# Substitutions in a minibinder against a bacterial DUF448 protein

The starting design is a 74-residue minibinder that sets its loops and strands against a bacterial DUF448 domain-containing protein. All structures and binding outcomes here are computed predictions, and none comes from an experiment.

Target sequence: MGKGKDHIPIRTCISCGVKRGKRELSRLVVNGKGQLIRDDEGKRHGRGAYVCKTKSCREQLSKNKRIRSRFRTEKAVIISPDLWEE

Starting binder sequence: HLYFDLAQEIARQIKLGKADDDGVQDIEFRGKTYSFTADVDEYTNDLYLYIKDNGKTYVFRYDMNTGELERLDQ

A model of the two together, with the target as the first chain:
Amino acid sequence: MGKGKDHIPIRTCISCGVKRGKRELSRLVVNGKGQLIRDDEGKRHGRGAYVCKTKSCREQLSKNKRIRSRFRTEKAVIISPDLWEE
Amino acid sequence: HLYFDLAQEIARQIKLGKADDDGVQDIEFRGKTYSFTADVDEYTNDLYLYIKDNGKTYVFRYDMNTGELERLDQ
Repeated sequence: MGKGKDHIPIRTCISCGVKRGKRELSRLVVNGKGQLIRDDEGKRHGRGAYVCKTKSCREQLSKNKRIRSRFRTEKAVIISPDLWEE
Repeated sequence: HLYFDLAQEIARQIKLGKADDDGVQDIEFRGKTYSFTADVDEYTNDLYLYIKDNGKTYVFRYDMNTGELERLDQ
């Protein structure tokens, strides 16, 4: 919640590199088990990665070579096949 | 002065890569732990900081280009 202003900060999609308002992107965080999870409400602790809501950008995540660098970790980040399931 | 000084320290740590420019985090400052959210605009390079203390949220904008810090929660 905490913005209080009309301005929506810009983020960069980790898959395609396009800059968009934060609300146009899905936010992902890494949990304590090293798993990539969705943060749909934007309230989870830690650094996030942002990805377009398109199928193409979502599918590219499993091959994305920048994820460990984005999360500043040398450990493998686990990407479950059900990440995008509701 | 306290929350202004804290926002400056947060910005310093972010610029040094010791804190993240995105997400909910904690920082220790003058013997106390504070929760804050950092929210960078990757186009303008403005850094928005939301510092929580005692049920209140103190809001700052830090211009990563000039080093200027402005309090926004009034």

One contact patch runs from a binder loop into its first strand. Binder A19, D20 and D21 meet target R47 or R72, binder D22 reaches target R11, R27, G48 and Y50, and binder V24 lies against target H45 and G46.

The other covers the second strand and the loop after it. Binder residues D39 to Y43 follow the target from H7 to T12 and also reach target K22 and R70. From the third strand, binder Y48 leans on target H7. Each candidate is compared with the working design, the best one so far.

## G17→K

The first candidate, G17→K, scores far below the starting design. This binder loop glycine only grazes target R72, and with lysine the complex cannot be placed reliably. The loop may need glycine's backbone freedom, or a positive charge may be unwelcome beside an arginine. Glycine stays.

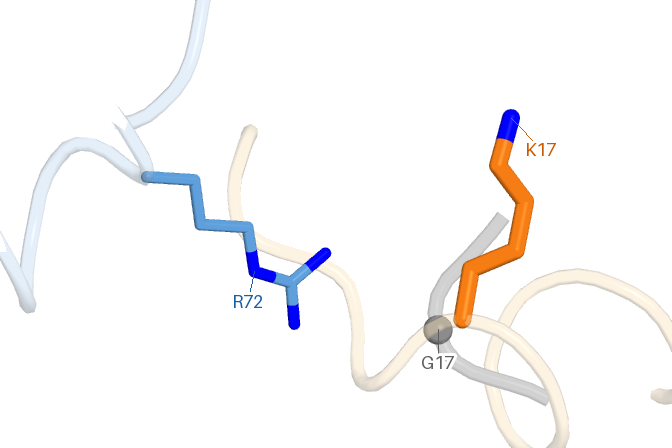
G17→K near target R72, with the variant laid onto the earlier pose and the old residue in gray, the new one in orange and the target in blue. Dashes in these pictures mark polar contacts in a single prediction; some don't hold up in repeat predictions, and the text doesn't count them.

## V24→Y

With V24→Y, the modelled interface deteriorates sharply. In the binder's first strand, valine rests against target H45 and forms a backbone-to-backbone hydrogen bond with target G46. Tyrosine finds no lasting contact, and the binder adopts a different pose. Its large ring probably does not fit where the backbones approach each other.

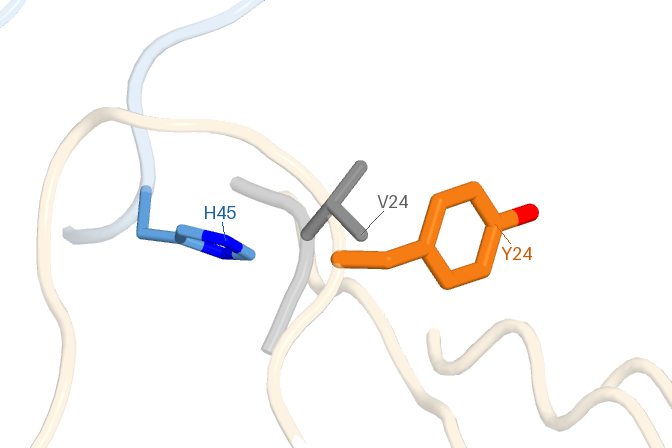
V24→Y beside target H45, with the old binder laid onto the new pose.

## A19→D

A19→D is predicted to be strongly deleterious. The loop alanine hydrogen-bonds to target R72 through its backbone, whereas the aspartate candidate has no dependable binding arrangement. An acid looks attractive near arginine, but this one precedes binder D20, D21 and D22, and repulsion among them could distort the loop.

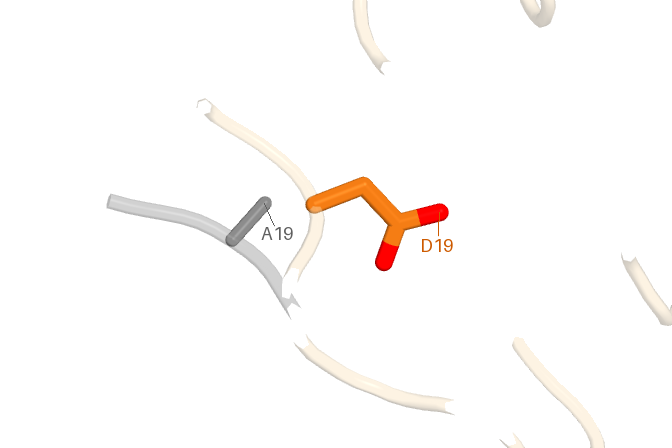
A close view of A19→D, with no target residue near enough to be drawn.

## Y50→W

The predicted effect of Y50→W, in the binder's third strand, is large and negative. Tyrosine has no consistent contact with the target, and tryptophan merely brushes target K5. These contacts do not explain so large a loss.

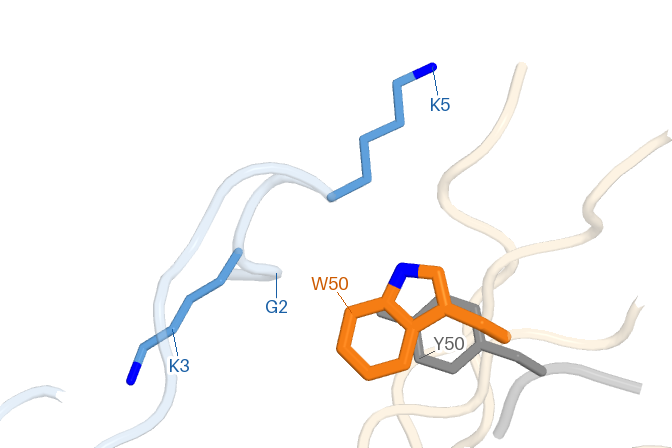
Binder Y50→W with target G2, K3 and K5.

## D20→E

D20→E scores about level with the working design. The loop aspartate lies against target R47 and forms salt bridges with target R47 and R72. Glutamate, longer by a methylene group, preserves all of this and also rests against R72. The extra reach brings no clear predicted benefit, so the substitution is not kept.

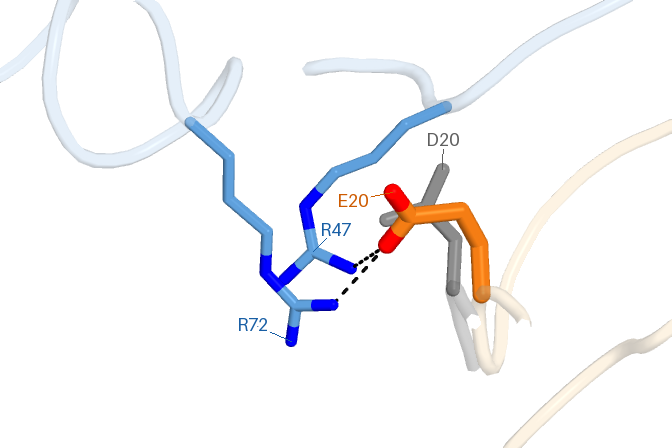
D20→E with target R47 and R72.

## V24→P

The V24→P candidate scores below the working design. Proline retains valine's backbone hydrogen bond with target G46 and extends its packing from target H45 to K43 and R44 as well. Touching more residues is therefore no guarantee of improvement. One possible cost is that proline's ring restricts the backbone and removes its amide hydrogen, both awkward in a strand.

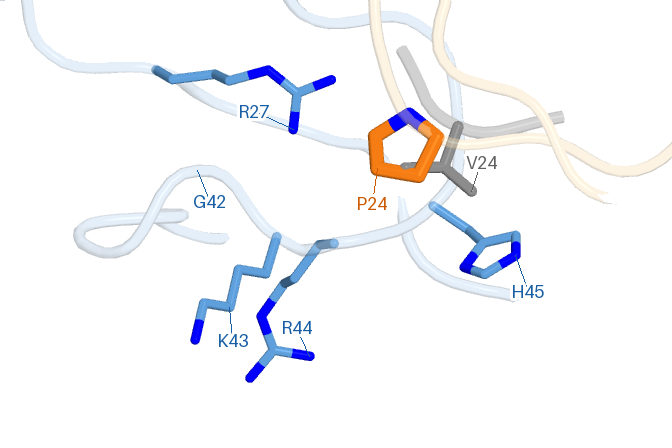
V24→P among target R27, G42, K43, R44 and H45.

## Y43→I

Y43→I is predicted to be deleterious. In the loop after the binder's second strand, tyrosine sits against target I10. Isoleucine keeps that contact and adds target K19, so no lost partner accounts for the result. A flat aromatic ring may simply cover this surface better than a branched side chain.

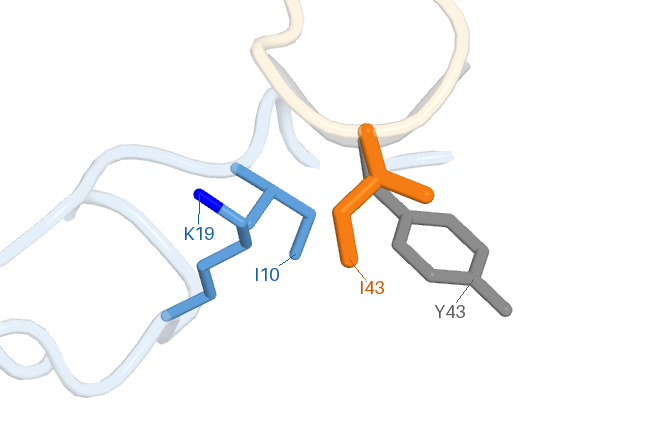
Y43→I beside target I10 and K19.

## D39→K

Reversing a charge with D39→K makes the modelled interface deteriorate severely. Aspartate, in the second strand, lies against target P9 and forms salt bridges with target R11 and K22. With lysine, no trustworthy pose emerges. The likely reason is that attraction to these positive side chains turns into repulsion.

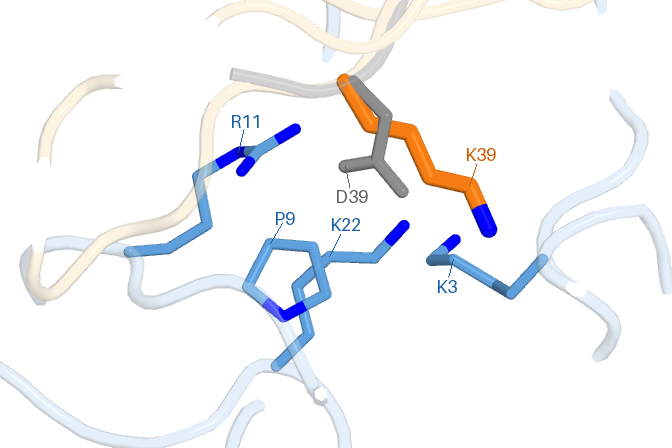
D39→K laid onto the earlier pose, with target K3, P9, R11 and K22.

## E42→S

E42→S scores far below the working design. This loop glutamate pairs its backbone with target I10, presses against target R11, hydrogen-bonds to both the backbone and side chain of target T12, and forms a salt bridge with target R70. Serine leaves the binder's placement uncertain. Although polar, it probably lacks the reach and charge to sustain this network.

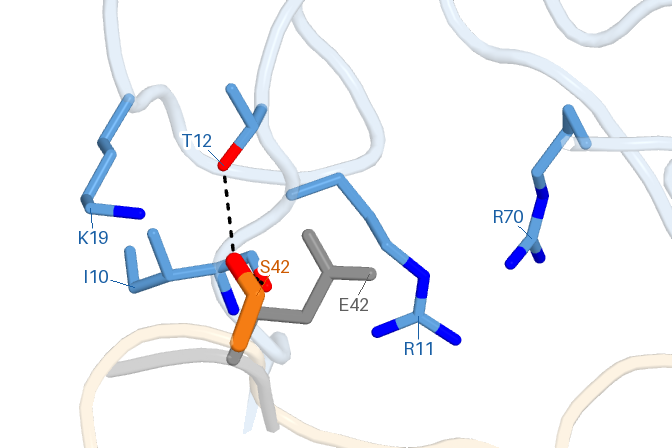
E42→S with target I10, R11, T12, K19 and R70.

## V40→I

With V40→I, the modelled interface improves. Valine, in the second strand, holds target R11 through a backbone hydrogen bond. Isoleucine keeps that bond and also packs against R11. Both side chains branch at the beta carbon, a shape that suits strands, so the extra carbon plausibly adds contact without disturbing the backbone. This candidate becomes the working design.

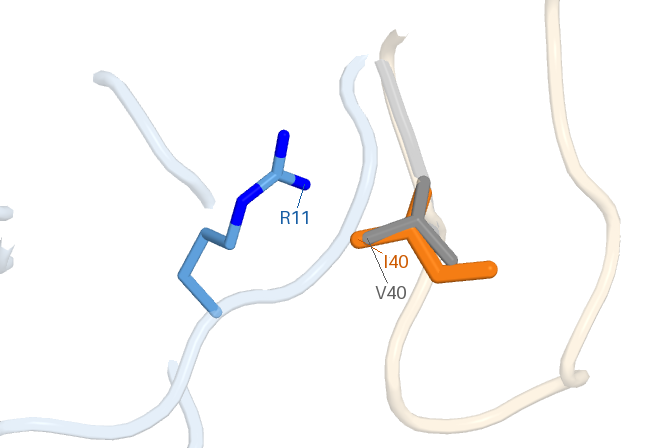
V40→I beside target R11.

## E42→F

The predicted effect of E42→F is strongly negative. Glutamate engages target I10, R11, T12 and R70, while the phenylalanine candidate cannot be docked with confidence. Its ring can replace neither a salt bridge nor side-chain hydrogen bonds. Together with the serine result, this suggests that neither bulk nor polarity alone can stand in for the carboxylate.

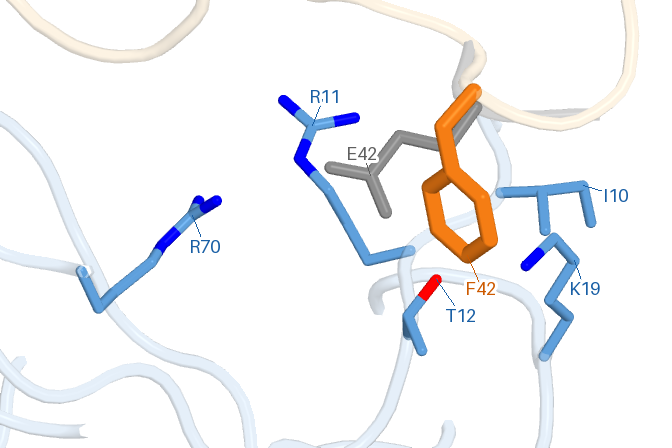
E42→F laid onto the earlier pose, with target I10, R11, T12, K19 and R70.

## D20→P

D20→P is predicted to be highly deleterious. Proline still touches target R47 but gives up the salt bridges to target R47 and R72. Elsewhere, binder V24 loses a backbone hydrogen bond to target H45, and binder L72 comes to rest on target G4 and K5. Losing a polar partner for R47 and stiffening the loop could both contribute.

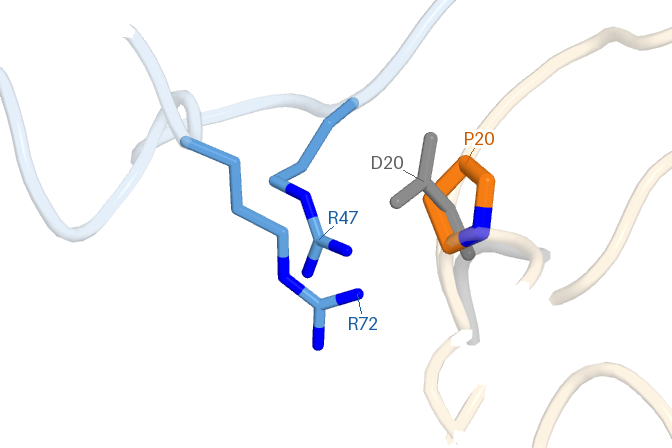
D20→P with target R47 and R72.

## D22→N

The modelled interface deteriorates greatly with D22→N. This loop aspartate forms salt bridges with target R11 and R27, hydrogen-bonds to the backbone of target G48, and both hydrogen-bonds to and rests on target Y50. Asparagine yields no reliable pose. Since the side chains are nearly the same size, the site probably needs the negative charge and hydrogen-bond-accepting oxygens of a carboxylate.

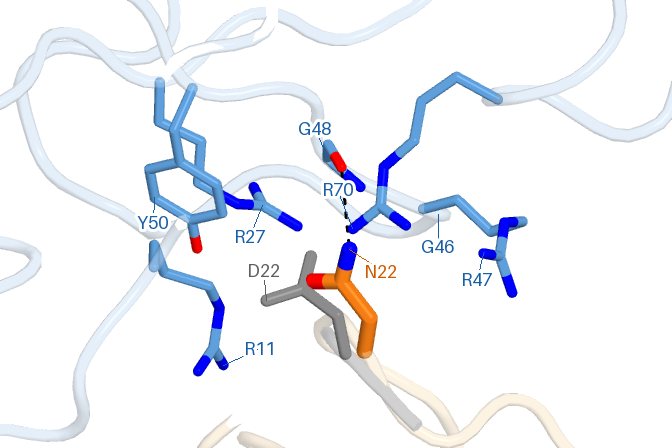
D22→N among target R11, R27, G46, R47, G48, Y50 and R70.

## D20→S

D20→S scores above the working design. Serine trades aspartate's salt bridges with target R47 and R72 for a hydrogen bond to R47, against which it still packs. Binder A19 also regains the backbone hydrogen bond to target R72 seen in the starting design.

Charge thus appears dispensable here. Aspartate, glutamate and serine all offer R47 a polar partner, which proline cannot, and serine may also ease repulsion within the acidic loop. The substitution is carried forward alongside V40→I.

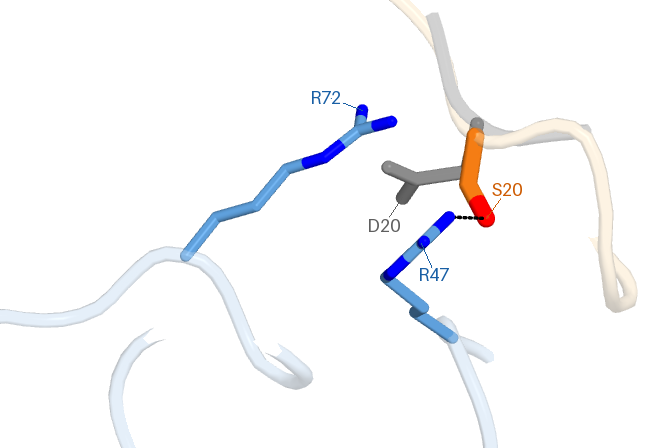
D20→S with target R47 and R72.

## I40→L

I40→L has a large negative predicted effect. Leucine preserves the backbone hydrogen bond to target R11 but loses isoleucine's packing against it. New contacts, from binder D39 to target K22 and from binder L72 to target G4, do not compensate. Valine also lacks that packing, so part of the cost may come from leucine giving up the beta branch that the other two share. Isoleucine stays.

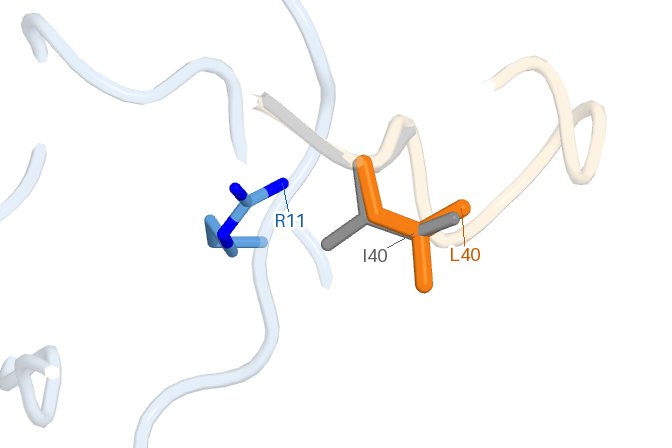
I40→L beside target R11.

## Y50→L

Binder Y50→L is predicted to be neutral. In the working design, tyrosine only skims target K5, and leucine makes no persistent target contact. The ring seems to contribute little to the interface, which hints that the earlier loss with tryptophan reflects its greater bulk. Tyrosine is retained.

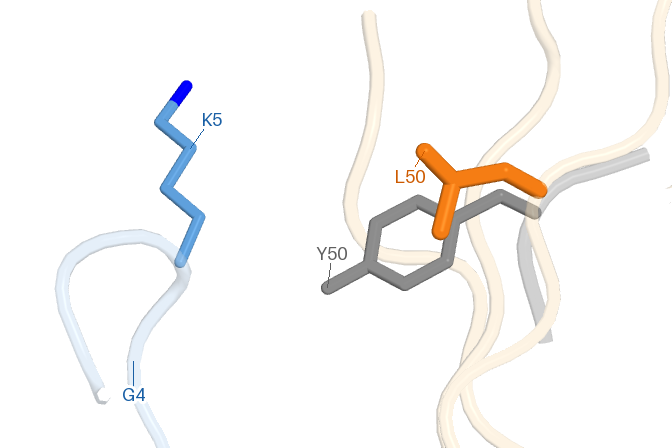
Binder Y50→L near target G4 and K5.

## V24→S

The V24→S candidate scores far below the working design. Valine's packing against target H45 and its backbone hydrogen bond with target G46 both disappear, and the pose shifts. Small, polar serine thus loses its hold just as bulky tyrosine does, while proline keeps contact at a smaller cost. A compact nonpolar side chain seems to help position this stretch of backbone.

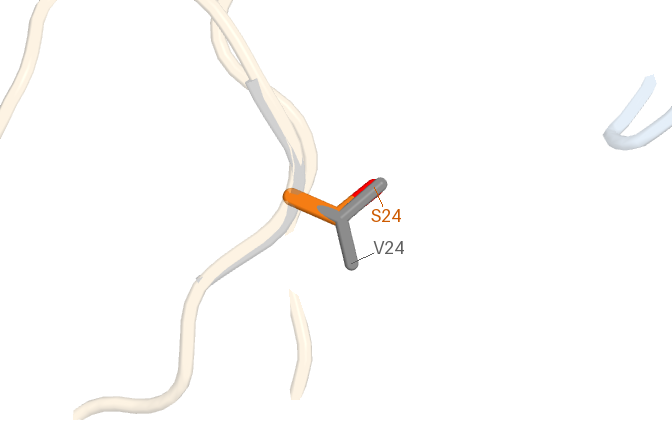
V24→S with the old binder laid onto the new pose and no target residue near enough to be drawn.

## A19→L

A19→L leaves the modelled interface essentially unchanged. Leucine makes the same backbone hydrogen bond to target R72 as alanine and adds no contact. Since a larger side chain is tolerated, the earlier loss with aspartate more likely reflects charge or polarity than size, although that candidate also has D20 next door. Alanine stays.

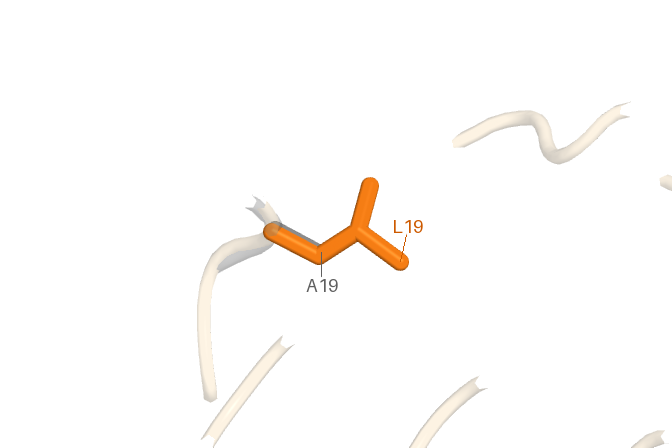
A close view of A19→L, with no target residue near enough to be drawn.

## The final design: D20→S + V40→I

The best design carries D20→S + V40→I. It scores far above the starting design, and its interface is predicted with confidence.

Final binder sequence: HLYFDLAQEIARQIKLGKASDDGVQDIEFRGKTYSFTADIDEYTNDLYLYIKDNGKTYVFRYDMNTGELERLDQ

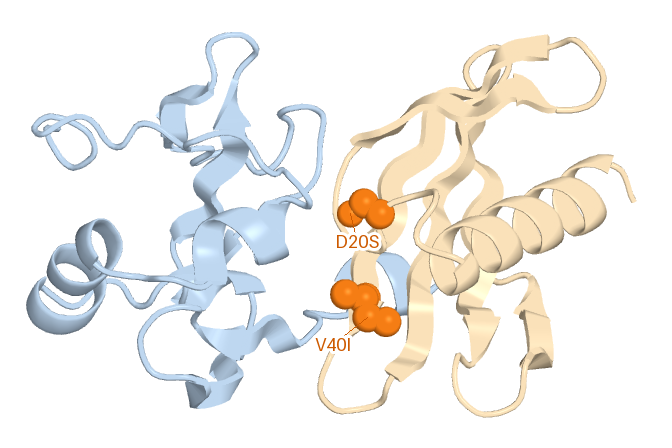
The whole final complex, with the target in pale blue, the binder in pale orange and the side chains from D20→S + V40→I as orange spheres.

## What this target wants from a binder

The predictions favor precisely placed acids against this arginine- and lysine-rich surface. Binder D22 faces target R11 and R27, binder D39 faces target R11 and K22, and binder E42 meets target T12 and R70. Every replacement tried at these positions is predicted to be strongly deleterious. Negative charge is not favored everywhere, however. At binder position 20, a small, neutral hydrogen-bond partner for target R47 does best, and position 19 accepts alanine or leucine but fares badly with aspartate.

At the nonpolar positions, the predictions favor particular shapes: compact valine at binder position 24 against target H45, beta-branched isoleucine at 40 against target R11, and tyrosine over isoleucine at 43 against target I10. The best design also keeps backbone hydrogen bonds from binder positions 19, 24, 40 and 42.

The models argue against lysine at binder positions 17 and 39, proline at 20 and 24, tyrosine or serine at 24, leucine at 40 and tryptophan at 50. Against this target, preserving the key salt bridges and matching local shape appear to matter more than touching additional residues.